Client: What is the target, and where does the binder sit?

Consultant: It is large ribosomal subunit protein uL13 from Sulfurihydrogenibium sp. The site spans helices, strands and loops, with hydrophobic patches among many lysines and arginines. All structures and binding outcomes here are computed, not measured.

Client: The target sequence is: MKTFHLRKEDVKRDWYIIDAKGKNLGRLASLIANVLRGKHKPTFQPDVDCGDYVVVINADKFTVTGKKLTDKEYKFHTNAPGGLKVRNLQWMIEHKPTEALALAVERMLPKNKLQKRYMKRLKLYAGETHPHTAQNLKPLEEVSKLWKAI

The starting design, a 91-residue minibinder, is: GIEEAFRELIRILKEEKDLDRLIERVERKLEKVKEMGDKGLVEVFEAVIEYLKDFRERGPSEEEFEDLVMNMEVFLKMILREVIEERRAAQ

Computed backbone of the complex, before any changes:
């Protein structure tokens, strides 16, 4: 009897969707990363790219622990004249609405040759609309049984 | 320089798993950062320390601590990218 081995041509990729509004950034990123890697699949093999697509709407509307840090203004100088800059997390989210979630997910992924492929399957949208209506989108919450309480 | 200090802060947050030791390491680095004369950088380090001490008083679980550190790392990476981008635009 031969042992099953997953080949590239045998990989079937599903599409999942989740609304980030009101969800904790770290827990959301952890679940997304697991699905991008394919860890939710019984056929998971770490050296084979067996992950799925994840669509996230309201990607800028997650919640974070530690409001004091997020509200604090940080001042730094550039080398340019008039180069005093003032930033807080709210400013960063307003000007780079998907970057925080992308960084959080990237942090949860192994730093290996497959990471770029994982990140390419992550589709982030700041708002409720996205262009993937033709896909059979499954609620990401279906995987959340393995999730440590969102 | 300033970029180096940010990268070291992010590294400490990523590596240190004990909250008391994390605070101690950031405090030690802050003392060296003060010698650089960059008030903004000092404020970043002081904000991180204040937040970690405040969180320690609440008695967080290991999971809550890891979530906190991840949030700080993400935020600091975004600030660092902004600083680098602004400095390159000024050249």
């Amino acid at each position: 009897m031969k042992t099953f081995h997953l080949r590239k041509e045998d990989v079937k990729r599903d599409w999942y969707i989740i609304d980030a509004k009101g969800k904790n950034l770290g827990r959301l990123a952890s679940l997304i990363a697991n699905v991008l890697r394919g860890k939710h699949k019984p056929t998971f093999q770490p050296d084979v790219d067996c992950g799925d697509y994840v669509v996230v709407i309201n990607a800028d509307k997650f919640t974070v622990t530690g409001k004091k840090l997020t509200d604090k203004e940080y001042k730094f100088h550039t080398n340019a004249p008039g180069g005093l800059k003032v930033r807080n997390l709210q400013w960063m989210i307003e000007h780079k609405p998907t970057e925080a979630l992308a960084l959080a997910v990237e942090r949860m992924l192994p730093k290996n040759k497959l990471q770029k492929r994982y990140m390419k399957r992550l589709k982030l949208y700041a708002g409720e609309t996205h262009p993937h209506t033709a896909q059979n989108l499954k609620p990401l919450e279906e995987v959340s049984k393995l999730w440590k309480a969102i | 320089g300033i970029e180096e200090a940010f990268r070291e802060l992010i590294r400490i947050l990523k590596e240190e798993k004990d909250l008391d030791r994390l605070i101690e390491r950031v405090e030690r680095k802050l003392e060296k950062v003060k010698e650089m004369g960059d008030k903004g950088l000092v404020e970043v380090f002081e904000a991180v320390i204040e937040y970690l001490k405040d969180f320690r008083e609440r008695g967080p679980s290991e999971e809550e601590f890891e979530d906190l550190v991840m949030n700080m790392e993400v935020f600091l990476k975004m600030i660092l990218r902004e600083v680098i981008e602004e400095r390159r635009a000024a050249q």

Our baseline is always the best design so far. Does predicted binding go down with the binder mutation V74A?

Consultant: Yes, sharply. The binder's Val74, on helix 4, nestles against the target's Ala100, Leu103 and Ala104. With alanine, no reliable pose emerges, which suggests this hydrophobic patch needs the larger side chain.

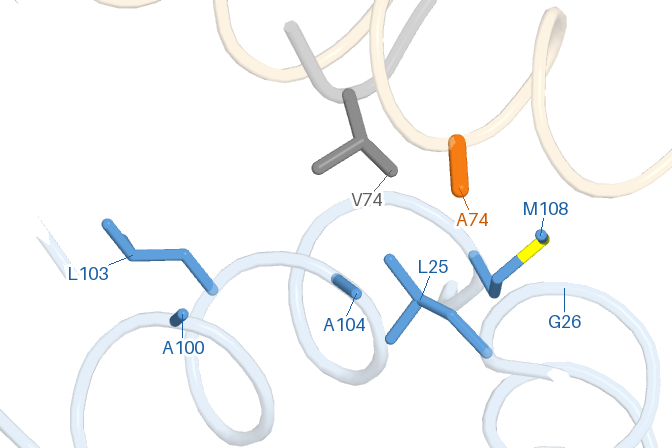
V74A near target Ala100, Leu103 and Ala104, with the old side chain gray, the new one orange and target residues blue. The close-ups each come from a single predicted structure, whose polar contacts are dashed; the text counts only contacts that most of the models share.

Client: Is a candidate with V44A, A47E, F75Y and V83M expected to keep, gain or lose binding?

Consultant: It is likely to lose a great deal, and its placement is uncertain. The original residues all rest against the target's Tyr74 or Phe76, with binder Phe75 also reaching target Leu89. Adding polar groups to that packing may be costly, but no single mutation can be blamed.

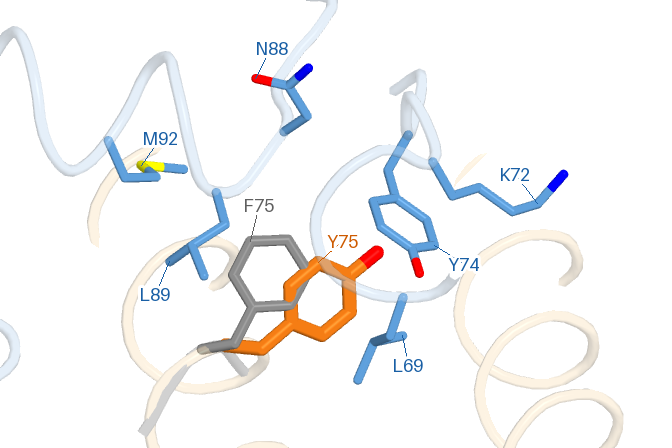
F75Y laid onto the baseline pose, near target Tyr74, Asn88 and Leu89.

Client: Would Y51I, D54Y, M78R and E82M be worth keeping together?

Consultant: No, predicted binding falls steeply, with no dependable pose. They remove the acids that pair with target Lys68, Arg87 and Lys96, and shrink the side chain against target Leu69. They also put a charge where binder Met78 meets target Met92 and Ala100. Any of these could hurt.

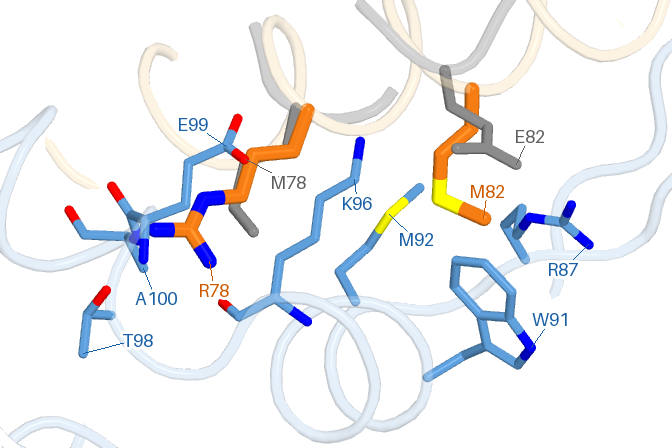
M78R and E82M laid onto the baseline pose, near target Arg87, Met92, Lys96 and Ala100.

Client: Is the binder worse than the baseline after V44L?

Consultant: No, it is predicted to bind better, and becomes the baseline. On helix 3, valine and leucine both touch target Tyr74, though the longer leucine may fit more snugly. Binder Asn71 also gains a hydrogen bond to target Thr65.

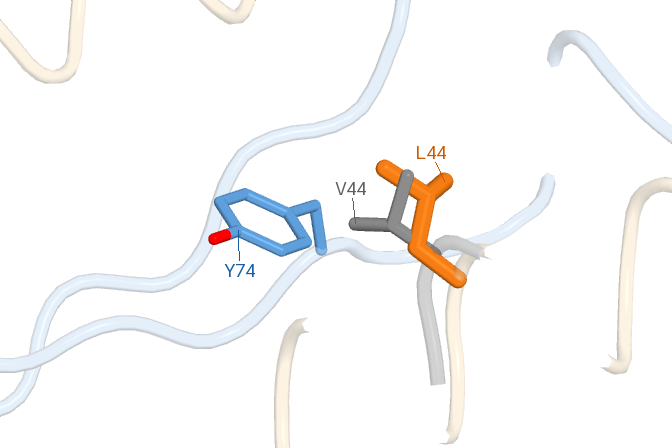
V44L beside target Tyr74.

Client: Would D54I make a stronger or a weaker candidate?

Consultant: Weaker, by prediction, so the baseline stays. Binder Asp54, on helix 3, forms a salt bridge with target Lys68, while isoleucine finds no lasting partner. That charge pairing appears useful.

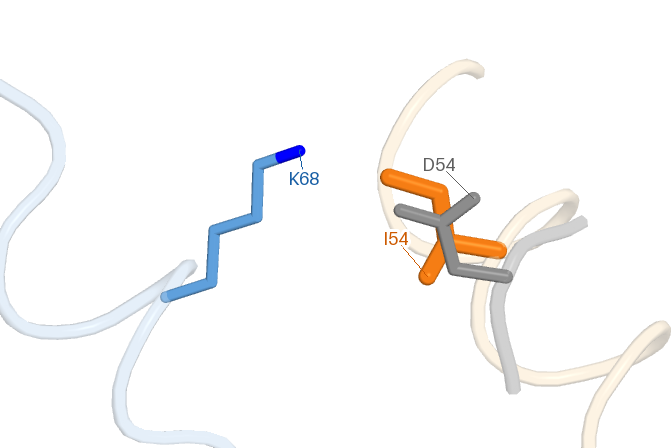
D54I beside target Lys68.

Client: Does binding go down after E86P?

Consultant: Yes, far down in the prediction, with no trustworthy pose. Binder Glu86 leans on target Phe76 and pairs with target Arg87. Proline has no charge and lacks the backbone hydrogen a helix needs, so it may also distort helix 4.

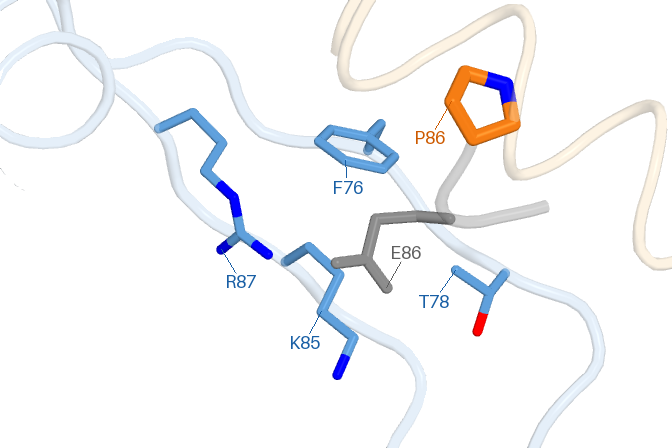
E86P laid onto the baseline pose, near target Phe76 and Arg87.

Client: Should D67E, E73Q, R81Y and A90V together keep, gain or lose binding?

Consultant: They are likely to lose much of it. Binder Glu67 adds a hydrogen bond to target Asn24, but Gln73 trades its salt bridge to target Arg107 for a hydrogen bond. Binder Tyr81 cannot pair with target Glu99 and Glu106 as arginine does, and Val90 leaves target Ala80. The lost charge pairs are plausible causes.

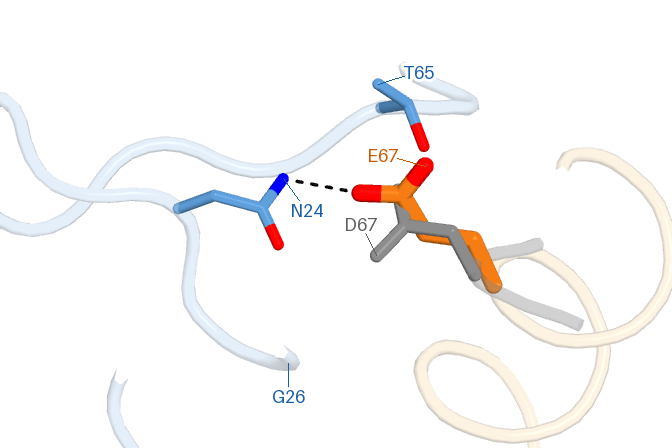
D67E beside target Asn24 and Thr65.

Client: Would E43N be worth keeping?

Consultant: Not especially; predicted binding barely changes, and the baseline stands. Either side chain on helix 3 only grazes target Lys72, so little seems to be at stake.

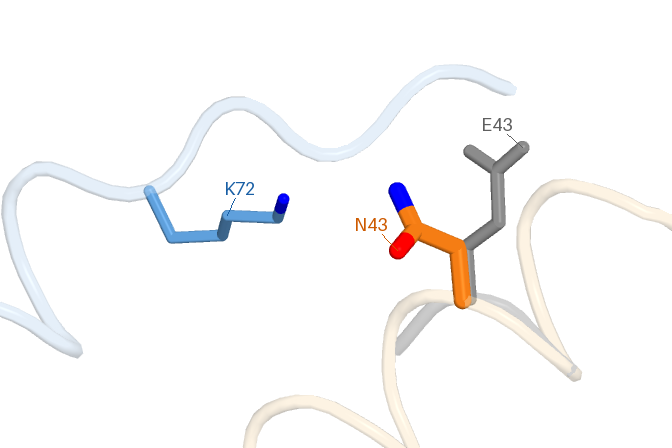
E43N beside target Lys72.

Client: Is the binder worse after F75I?

Consultant: Yes, it is predicted to bind far worse. Binder Phe75 lies against target Asn88 and Leu89. Isoleucine keeps Leu89 and touches target Leu69 and Tyr74, but misses Asn88, and binder Asn71 loses a hydrogen bond to target Thr65. Being hydrophobic is apparently not enough; the ring's size and shape seem to matter.

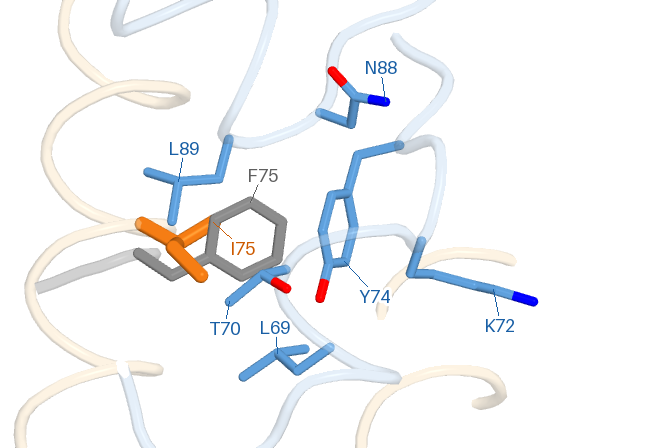
F75I among target Leu69, Tyr74, Asn88 and Leu89.

Client: Do K14E, E66R, N71L and I79F make a stronger or a weaker candidate?

Consultant: Stronger, the prediction says, and all four enter the baseline. On helix 1, Glu14 turns a like-charge encounter with target Lys111 into a salt bridge. Binder Leu71 gives up hydrogen bonds to target Thr65 but settles among target Val64, Leu69 and Leu89. Binder Phe79 reaches target Phe76, Lys85, Arg87 and Met92, where isoleucine meets only Tyr74. Binder position 66 has no stable contact either way. Charge matching and fuller packing may both help, but their shares are unknown.

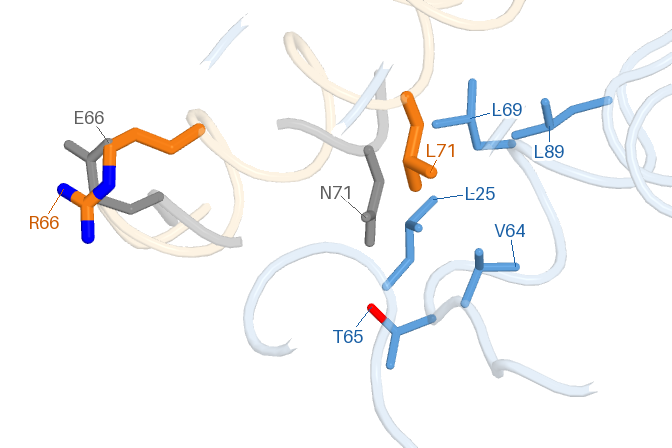
N71L and E66R, with target Val64, Thr65, Leu69 and Leu89.

Client: Does binding go down after E86W and A89E?

Consultant: No, it is predicted to rise, and both carry forward. Binder Glu86, now paired with target Lys85, gives way to a tryptophan lying across target Thr78, Lys85 and Arg87. A broad ring suits the long stems of lysine and arginine. Binder position 89 stays out of steady contact, though its contribution cannot be excluded.

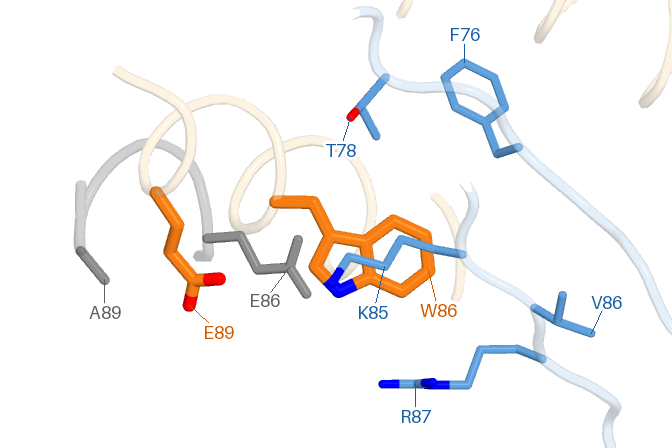
E86W and A89E, with target Thr78, Lys85 and Arg87.

Client: Are D67E and L68M expected to keep, gain or lose binding?

Consultant: They are likely to gain, and join the baseline. Binder Asp67 now only brushes target Thr65, whereas the longer glutamate hydrogen-bonds to it and to target Asn24. Binder Met68 preserves leucine's contact with target Leu69. The extra reach may help, although D67E also appears in an earlier losing candidate and is never tried alone.

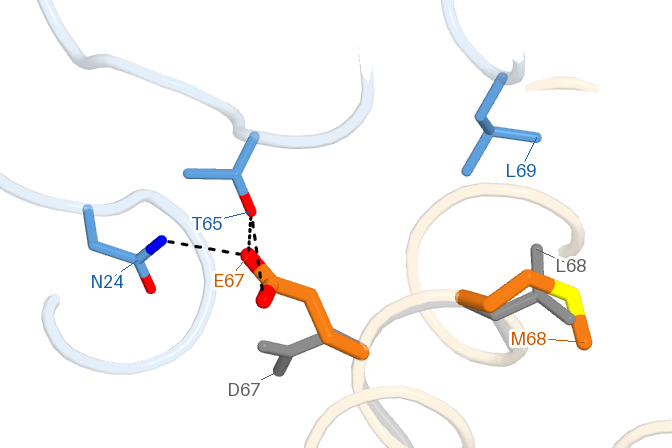
D67E and L68M, with target Asn24, Thr65 and Leu69.

Client: Would F79G and R81K be worth keeping?

Consultant: No, predicted binding declines heavily. Binder Phe79 now fills the space among target Tyr74, Phe76, Arg87 and Met92; glycine leaves it nearly empty and may loosen the helix. Binder Lys81 keeps the salt bridge to target Glu99 but loses arginine's packing against target Leu103. The missing ring is the likelier cause, though that is unproven.

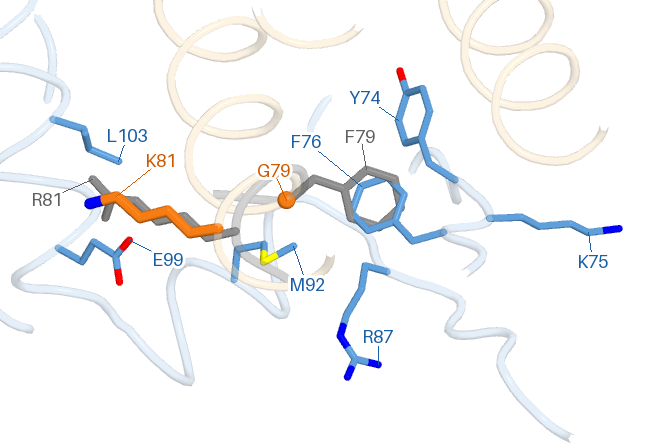
F79G and R81K, with target Tyr74, Phe76, Met92, Glu99 and Leu103.

Client: Is the binder worse after G40A, L71I, E73S and A90Q?

Consultant: Yes, it is predicted to bind worse, so none is kept. Binder Ala40 gains packing against target Phe76 and His77, and Ile71 keeps leucine's partners. However, Ser73 is short and uncharged, losing the salt bridge to target Arg107, and Gln90 loses target Asn79. Those losses may outweigh the gains, even though binder Glu14 now pairs with Arg107.

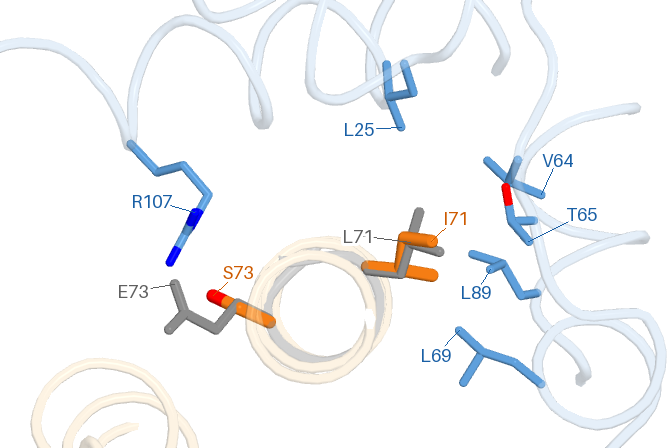
L71I and E73S, with target Val64, Leu69, Leu89 and Arg107.

Client: Do L41F, A47M, E82K and V83G make a stronger or a weaker candidate?

Consultant: Much weaker, it is predicted, and the binder shifts position. Binder Lys82 brings positive charge where glutamate pairs with target Arg87 and Lys96. Binder positions 41 and 83 both leave target Phe76, although Met47 reaches it. Charge reversal and disturbed packing could each contribute, and the baseline stays.

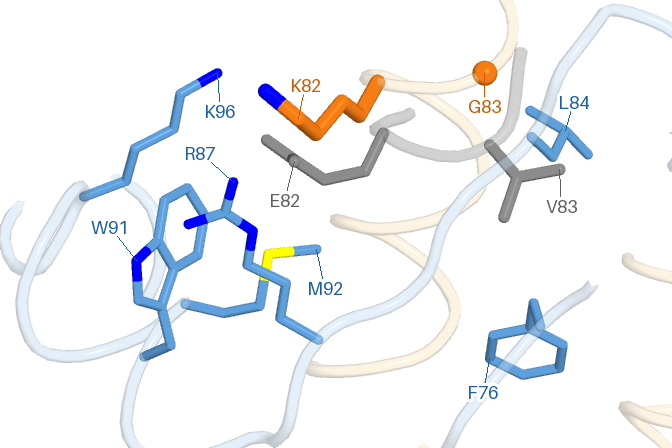
E82K and V83G, with target Phe76, Arg87 and Lys96.

Client: Does binding go down after A47D, V48I, W86R and R87M?

Consultant: Yes, predicted binding drops greatly, and the pose moves. Binder Asp47 gains a salt bridge to target Lys72, while Ile48 has no lasting contact. Binder Arg86 abandons tryptophan's seat on target Thr78, Lys85 and Arg87, perhaps repelled by their positive charge. Binder Met87 loses target Phe76 and the hydrogen bond to target His77's backbone. The new bridge apparently cannot compensate.

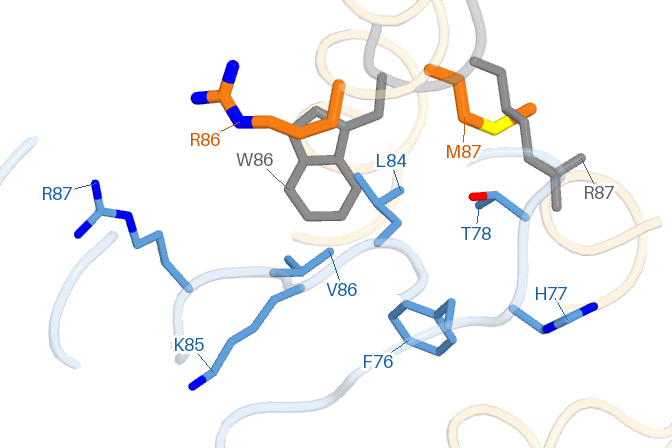
W86R and R87M, with target Phe76, His77, Thr78, Lys85 and Arg87.

Client: Which design is best overall?

Consultant: The one carrying K14E, V44L, E66R, D67E, L68M, N71L, I79F, E86W and A89E. It has a confidently modelled interface and is predicted to bind far better than the start.

Its sequence is: GIEEAFRELIRILEEEKDLDRLIERVERKLEKVKEMGDKGLVELFEAVIEYLKDFRERGPSEEEFREMVMLMEVFLKMFLREVIEWRREAQ

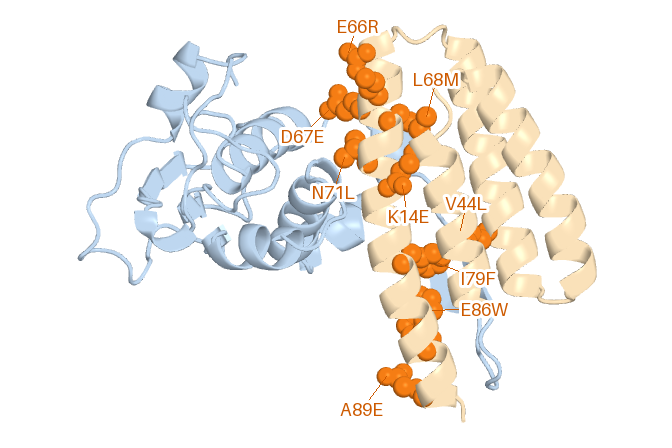
The final complex, with the target pale blue, the binder pale orange and side chains that differ from the start as orange spheres.

Client: What does this target want from a binder?

Consultant: The predictions favor a well-filled hydrophobic face on binder helix 4. Val74 and Phe75 have the most direct support, with Leu71, Met78, Phe79 and Trp86 extending that face in the best design. Helix 3 supports it, and leucine beats valine at position 44, although that contact fades in the final model.

Around this core, they favor acids facing the target's positive residues: binder Glu14 toward Lys111, Asp54 toward Lys68, Glu73 toward Arg107, and Glu82 toward Arg87 and Lys96. Binder Arg81 pairs with target Glu99, while binder Glu67 and Arg87 supply hydrogen bonds. Much of this evidence comes from grouped mutations.

They disfavor shrinking the core side chains, putting proline or glycine into helix 4, and removing salt bridges without adding packing in return.